Designing a minibinder against a chorismate mutase from Alphaproteobacteria

Target sequence: MEELEKLRKEIDKLDKMIAELISKRQGLSNKILEAKGGKFTYDPVRERKVMEKIFSYDIDSKLAERIWRQIIAFNLSKQKKLKIGHLGDDKFTIAAYESYFGPYFENRDFKNVTKLMEGINNKIIDALIIEKSQLALTKINSKIKIVSEFPLNEYFYKKKYLILK

Starting binder, the first parent sequence: QSVREIVRRAMRQGSGNPEQYLYILLEVLEEYIEEYEEAEEAIARGGDTEKKREEMEQLAAEIARVKENIAEQLEFIANQ

Computed backbone of the complex, before any changes:
Amino acid sequence: MEELEKLRKEIDKLDKMIAELISKRQGLSNKILEAKGGKFTYDPVRERKVMEKIFSYDIDSKLAERIWRQIIAFNLSKQKKLKIGHLGDDKFTIAAYESYFGPYFENRDFKNVTKLMEGINNKIIDALIIEKSQLALTKINSKIKIVSEFPLNEYFYKKKYLILK
Amino acid sequence: QSVREIVRRAMRQGSGNPEQYLYILLEVLEEYIEEYEEAEEAIARGGDTEKKREEMEQLAAEIARVKENIAEQLEFIANQ
Repeated sequence: MEELEKLRKEIDKLDKMIAELISKRQGLSNKILEAKGGKFTYDPVRERKVMEKIFSYDIDSKLAERIWRQIIAFNLSKQKKLKIGHLGDDKFTIAAYESYFGPYFENRDFKNVTKLMEGINNKIIDALIIEKSQLALTKINSKIKIVSEFPLNEYFYKKKYLILK
Repeated sequence: QSVREIVRRAMRQGSGNPEQYLYILLEVLEEYIEEYEEAEEAIARGGDTEKKREEMEQLAAEIARVKENIAEQLEFIANQ
């Protein structure tokens, strides 16, 4: 009983330190934006490099990907309200969207892949997330860039998702 | 193995070139062919069901569609 209470107090201390570090990281992200003269850039290539560095640390990579995707997406949302497209009738795609971008952006659902690609081509959305096989079954124009994938770690998910802009 | 590595390398480098999409198409084709062969083996071992045959027909259609998209992407690259 007394030992359990001591361990719980240690966890509380760690949780406070974690919250403080996350808040500090957000402040540094704002300072980086200021150093760029306030010019927002959505840089998923840079985000991928950050994630790869996180995976080099001694932490379960599945947990790290979930946590850092939310931290990165939240920080980005404070800099710009991006419009993110996805298919609206696929629960796995919606779950991937929320895992990668969180609930922090304006999401736009589309009824099929053709309409989703029109959304990015016509700049109705800034980026989209789509399952790899669904992309392979459609045509994309040469201006659309495949800039990231999710998940980066191989774990029990059978599906891979691509981020296009 | 090299296709998957090529795709991952291109994404890390931020390449938005038309070869990136081609490599994704090739990777998906390989995955679909593996699924088709696994279904064939399951039927050969006595796992033949109407549902499994329908799955194979769907895979064959998807393989054909991805092959079409590969051919079109190759033509696009050649005409740049």

Every structure and every verdict on binding here comes from computation rather than measurement.

1. What does M11D/N69F do in the binder's first and third helices? Result: It is predicted to be severely damaging and is dropped. In the parent sequence, Met11 rests on target Glu149 and Leu162, and Asn69 hydrogen-bonds to the backbone of target Ala136 and Thr138. The variant has no reliable pose. Aspartate may be repelled by Glu149, and phenylalanine cannot make asparagine's bonds.

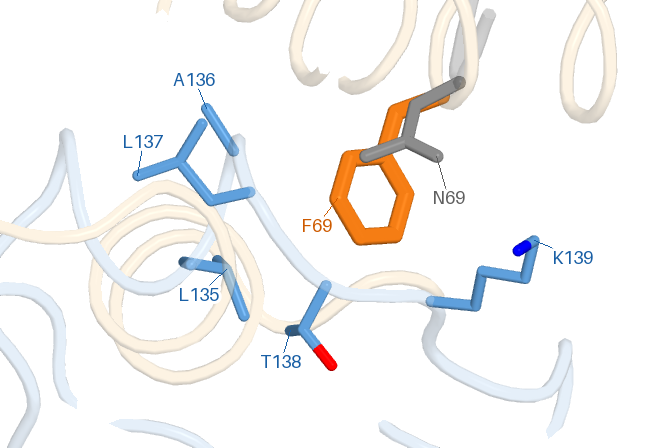
N69F overlaid on the earlier pose near target Leu135 to Lys139, with the old side chain gray, the new one orange and target residues blue. Dashes in these pictures mark polar contacts in a single prediction; the discussion ignores those that don't recur across predictions.

2. How does R8V/G14S/Y21I fare? Result: It greatly underperforms in silico and is discarded. Binder Arg8 lay near target Lys160, and Gly14 grazed target Val45. Tyr21, in the second helix, covered target Leu135 and Ile140 and hydrogen-bonded to the target backbone. Isoleucine lacks that ring and hydroxyl, a plausible cause, though no dependable pose emerges.

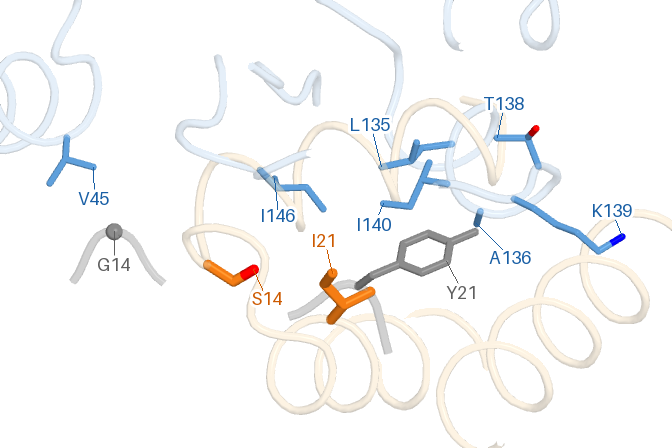
Y21I and G14S overlaid on the earlier pose, with target Val45, Leu135, Thr138 and Ile140.

3. What about G14M/S15N, in the loop after the first helix? Result: Predicted binding is about unchanged, and the parent sequence stays. Met14 only brushes the target around Val45 and Ile146, and Asn15, like serine, finds no steady partner. Binder Gln20 loses its hydrogen bond to the backbone of target Ile146, at little apparent cost.

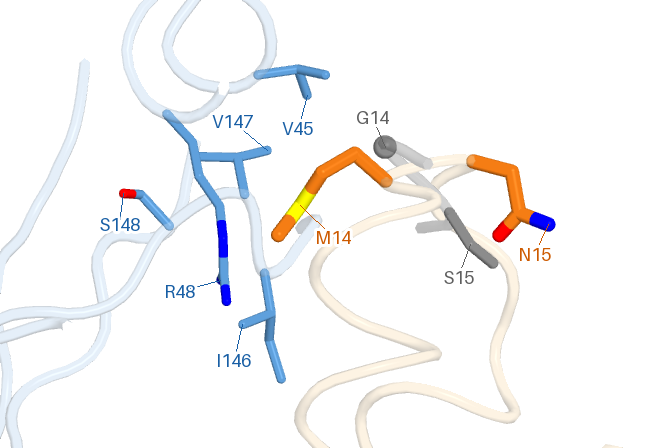
G14M and S15N beside target Val45, Arg48 and Ile146 to Ser148.

4. What follows from R65K/V66A in the third helix? Result: The pair is expected to reduce affinity sharply and is rejected. Binder Arg65 lay against target Leu137 and bonded to its backbone, while Val66 touched target Ala136. The variant cannot be placed confidently, but shorter side chains may leave this nonpolar patch poorly covered.

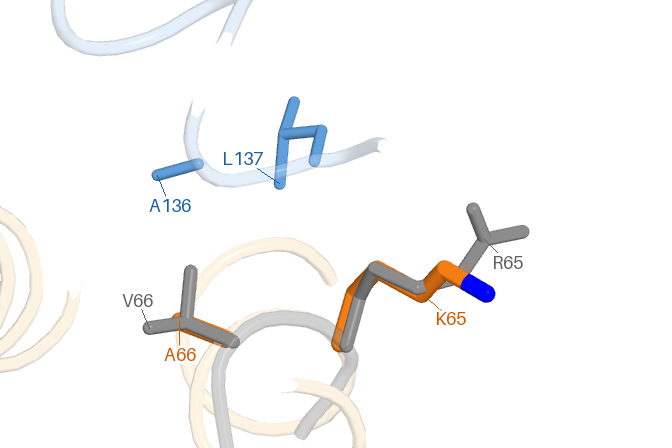
R65K and V66A with target Ala136 and Leu137.

5. How does G16W/E31Y compare? Result: It is a much poorer predicted binder and is set aside. Trp16 settles on target Ile146, which binder Gln20 no longer contacts, suggesting that the bulky ring displaces it. In the second helix, Tyr31 gives up glutamate's salt bridge to target Lys132 and gains no stable contact.

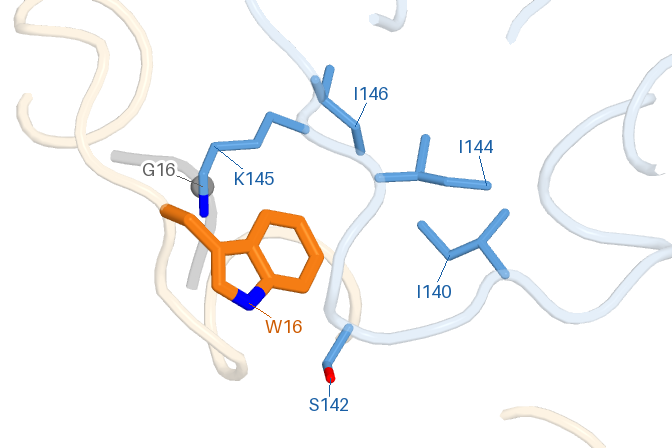
G16W with target Ile140, Ser142 and Ile144 to Ile146.

6. What happens with S15D/G16L/Y21L? Result: These changes are expected to hurt badly and are not kept. No trustworthy pose is found. Binder Ser15 and Gly16 had little contact to lose, so suspicion falls on losing Tyr21's bonds to the target backbone, or on losing glycine's flexibility in the loop.

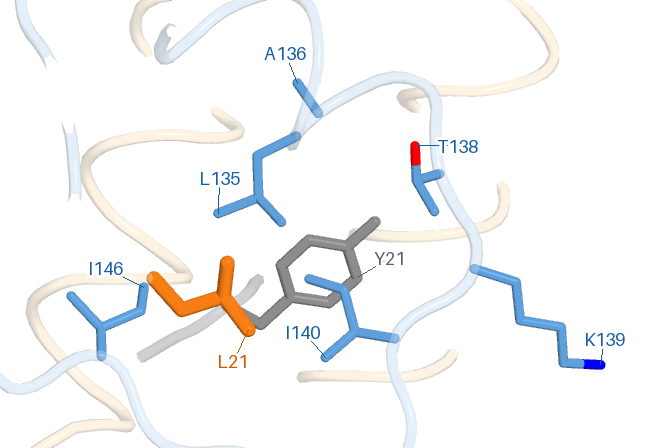
Y21L with target Leu135, Thr138, Ile140 and Ile146.

7. What is the effect of Y21V/E72R? Result: It underperforms in silico by a wide margin, so the parent sequence stands. The binder shifts, and little Val21 scarcely reaches target Ile140 and Ile146. In the third helix, Arg72 replaces a salt bridge to target Lys139 with neighboring positive charges. Both changes could contribute.

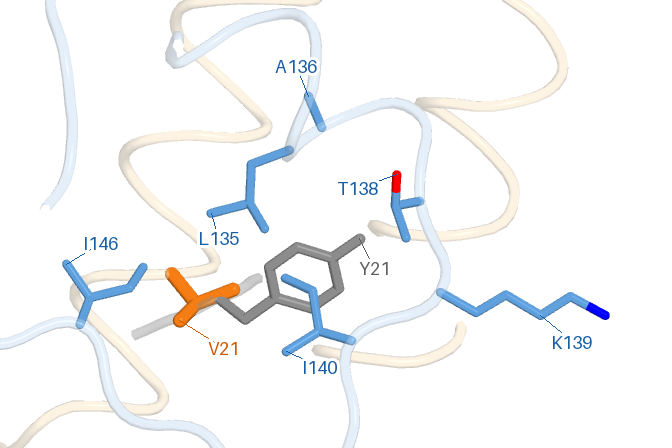
Y21V with target Leu135, Thr138, Ile140 and Ile146.

8. How does R12D/E31Y/R65S, one change in each helix, perform? Result: It is predicted to be damaging and is dropped. Asp12 turns a like-charge pairing with target Arg48 into a salt bridge. However, Tyr31 again forfeits the bridge to target Lys132, and Ser65 hardly reaches target Leu137. These losses probably outweigh any gain.

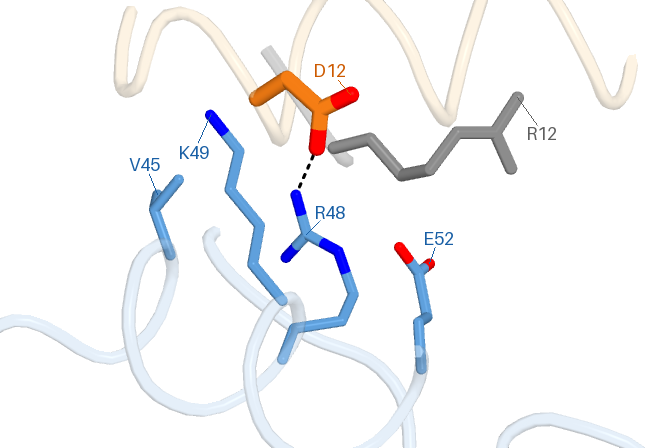
R12D with target Val45, Arg48, Lys49 and Glu52.

9. What does L25R/A60S/R65Q do? Result: It outperforms the parent sequence in silico and takes its place. In the second helix, Arg25 keeps leucine's contact with target Ala136 and adds hydrogen bonds to the backbone of Ala136 and Thr138. Gln65 still lies on target Leu137, though without arginine's hydrogen bond, and position 60 remains off the interface. Binder Tyr21 switches its backbone partner from target Thr138 to Ile144. Arg25 is a plausible source of the gain, but is not tested alone.

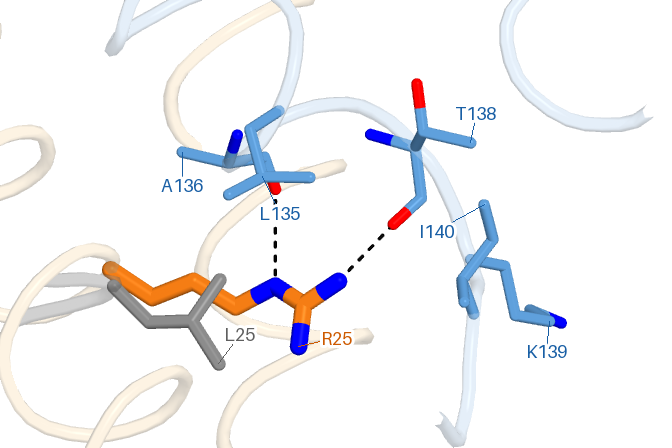
L25R with target Leu135, Ala136 and Thr138 to Ile140.

10. What comes of I24R/E27D/E68D? Result: The set is expected to reduce affinity greatly and is discarded. Binder Ile24 nestled against target Lys132 and Leu162, while Glu27 and Glu68 paired with target Lys132 and Lys139, respectively. With no credible pose, one can only infer that arginine suits this partly nonpolar, positive site badly, or that the aspartates fall short.

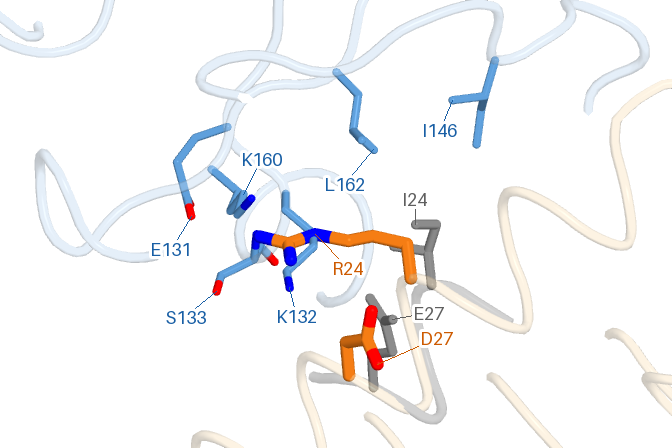
I24R and E27D overlaid on the earlier pose, with target Lys132, Lys160 and Leu162.

11. How does G14W/R25P/Q65V fare? Result: It is a far poorer predicted binder and is rejected. Pro25 still touches target Ala136, but lacks arginine's hydrogen bonds and may distort the helix. Trp14 finds no lasting contact, and Val65 stays on target Leu137. Binder Glu68 also loses its bridge to target Lys139.

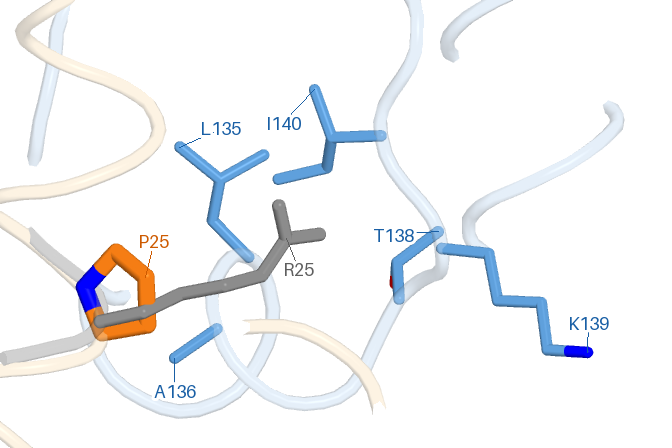
R25P with target Leu135, Ala136 and Thr138 to Ile140.

12. What about R25I/E27Y in the second helix? Result: It is predicted to be highly damaging and goes no further. The pose is too uncertain to read. Isoleucine cannot reproduce Arg25's bonds to the target backbone, nor tyrosine Glu27's salt bridge to target Lys132, and losing both may explain the outcome.

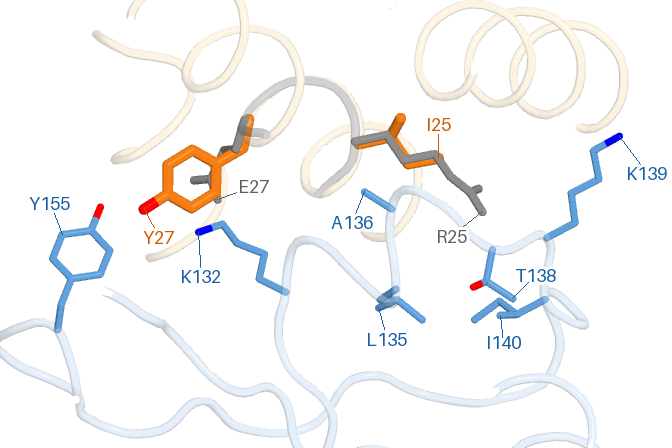
R25I and E27Y with target Lys132, Ala136 and Thr138.

13. What happens when Y21W/V28L/V66I enlarges these side chains? Result: The changes are expected to hurt considerably and are not adopted. Trp21 keeps the backbone bond to target Ile144 and also reaches Ile140 and Leu164. Leu28 loses contact with target Lys132, and Ile66 with target Ala136. Extra bulk may spoil a close fit, though the contacts do not clearly explain so large a drop.

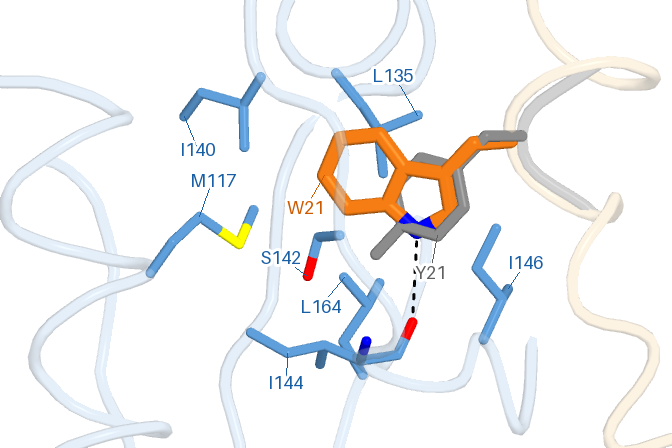
Y21W with target Met117, Leu135, Ile140, Ile144, Ile146 and Leu164.

14. What does M11R/G47E do? Result: It is predicted to be tolerated, without benefit, and the parent sequence remains. Binder Met11 only skims target Ile146 in this background, and arginine makes no steady contact. Loop position 47 has no target partner before or after.

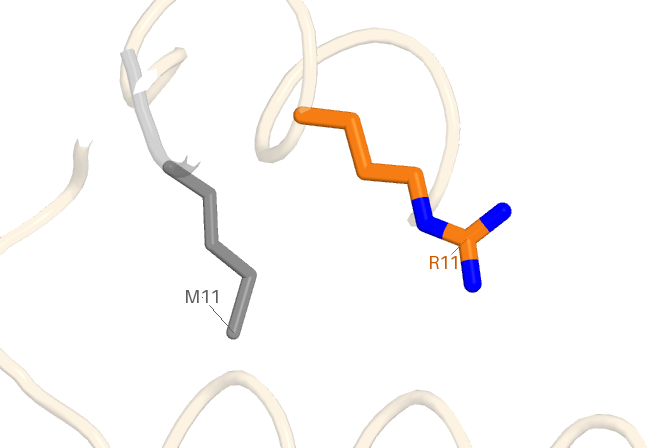
M11R, with the old binder overlaid on the new pose and no target residue near enough to draw.

15. How does E31M/E68P/E72A compare? Result: It underperforms in silico and is left behind. Binder Glu31's salt bridge to target Lys132 disappears, as do those from Glu68 and Glu72 to target Lys139. The neutral replacements make glancing contact at most, and proline may also strain the third helix.

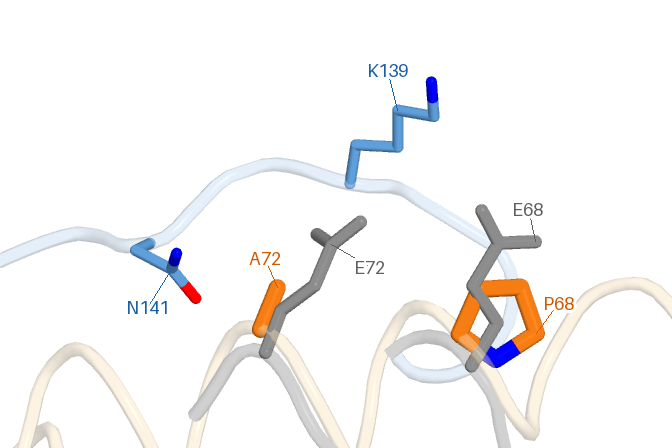
E72A and E68P with target Lys139 and Asn141.

16. What follows from N17D/Q20F, in the loop and the adjoining second helix? Result: The pair is expected to enhance affinity greatly and becomes the parent sequence. Asp17 gives up asparagine's contacts with target Ser142 to Lys145. Phe20 trades glutamine's hydrogen bond for an aromatic ring against target Ile146. Binder Ser15 now forms a backbone-to-backbone hydrogen bond with Ile146, and Met11 meets target Ser148. The loop may sit better along this target strand, but neither change can be credited alone.

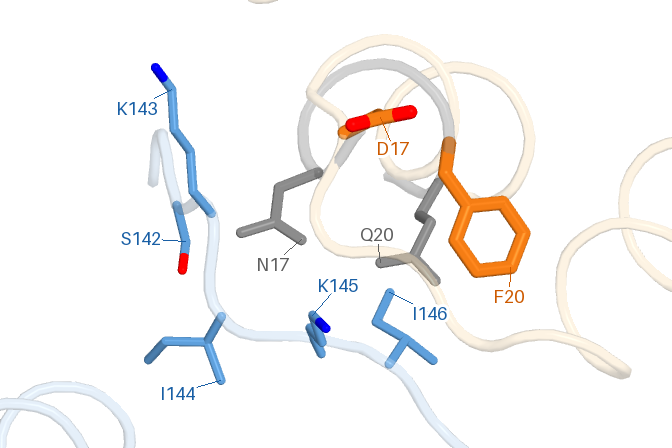
N17D and Q20F with target Ser142 to Ile146.

17. What is the effect of R8Q/F76Y? Result: It performs about equally in silico and is not carried forward. Gln8 loses arginine's salt bridge to target Glu149, but also its closeness to positive Arg48 and Lys132. Binder Arg4 now pairs with Glu149, perhaps compensating. In the third helix, Tyr76 rests on target Asn141 as phenylalanine did.

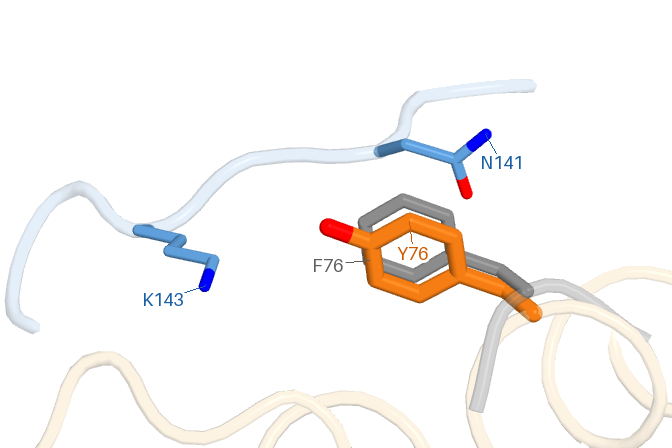
F76Y with target Asn141 and Lys143.

The best design carries N17D/Q20F/L25R/A60S/R65Q. It has a confidently modelled interface and is a far better predicted binder than the start.

Final sequence: QSVREIVRRAMRQGSGDPEFYLYIRLEVLEEYIEEYEEAEEAIARGGDTEKKREEMEQLSAEIAQVKENIAEQLEFIANQ

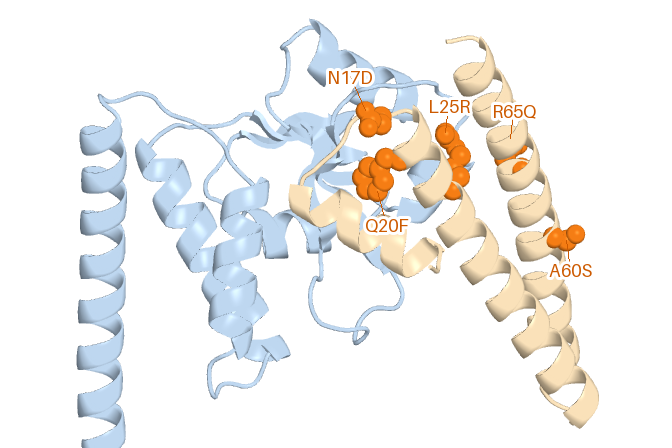
The final complex, with the target pale blue, the binder pale orange and side chains that differ from the start as orange spheres.

What does this target want? Because changes came in groups, each preference is an inference. The predictions favor nonpolar cover for target Ile146, supplied by binder Phe20 (introduced with Asp17) and Tyr21, alongside a backbone bond from Ser15. They favor tyrosine at binder position 21 and arginine at 25, both able to hydrogen-bond to the target backbone between Ala136 and Ile144, with Asn69 adding further bonds. Binder Ile24, Val28 and Val66 provide compact nonpolar contacts around target Lys132, Ala136, Leu137 and Leu162, and Gln65 is long enough to lie on Leu137. Glutamates at binder positions 27 and 31 suit target Lys132, and those at 68 and 72 suit Lys139.

The predictions weigh against variants that replace Tyr21, resize those valines, remove those glutamates, put bulk at Gly16 or introduce proline into the contacting helices. Binder positions 8, 14, 47 and 76 appear more forgiving.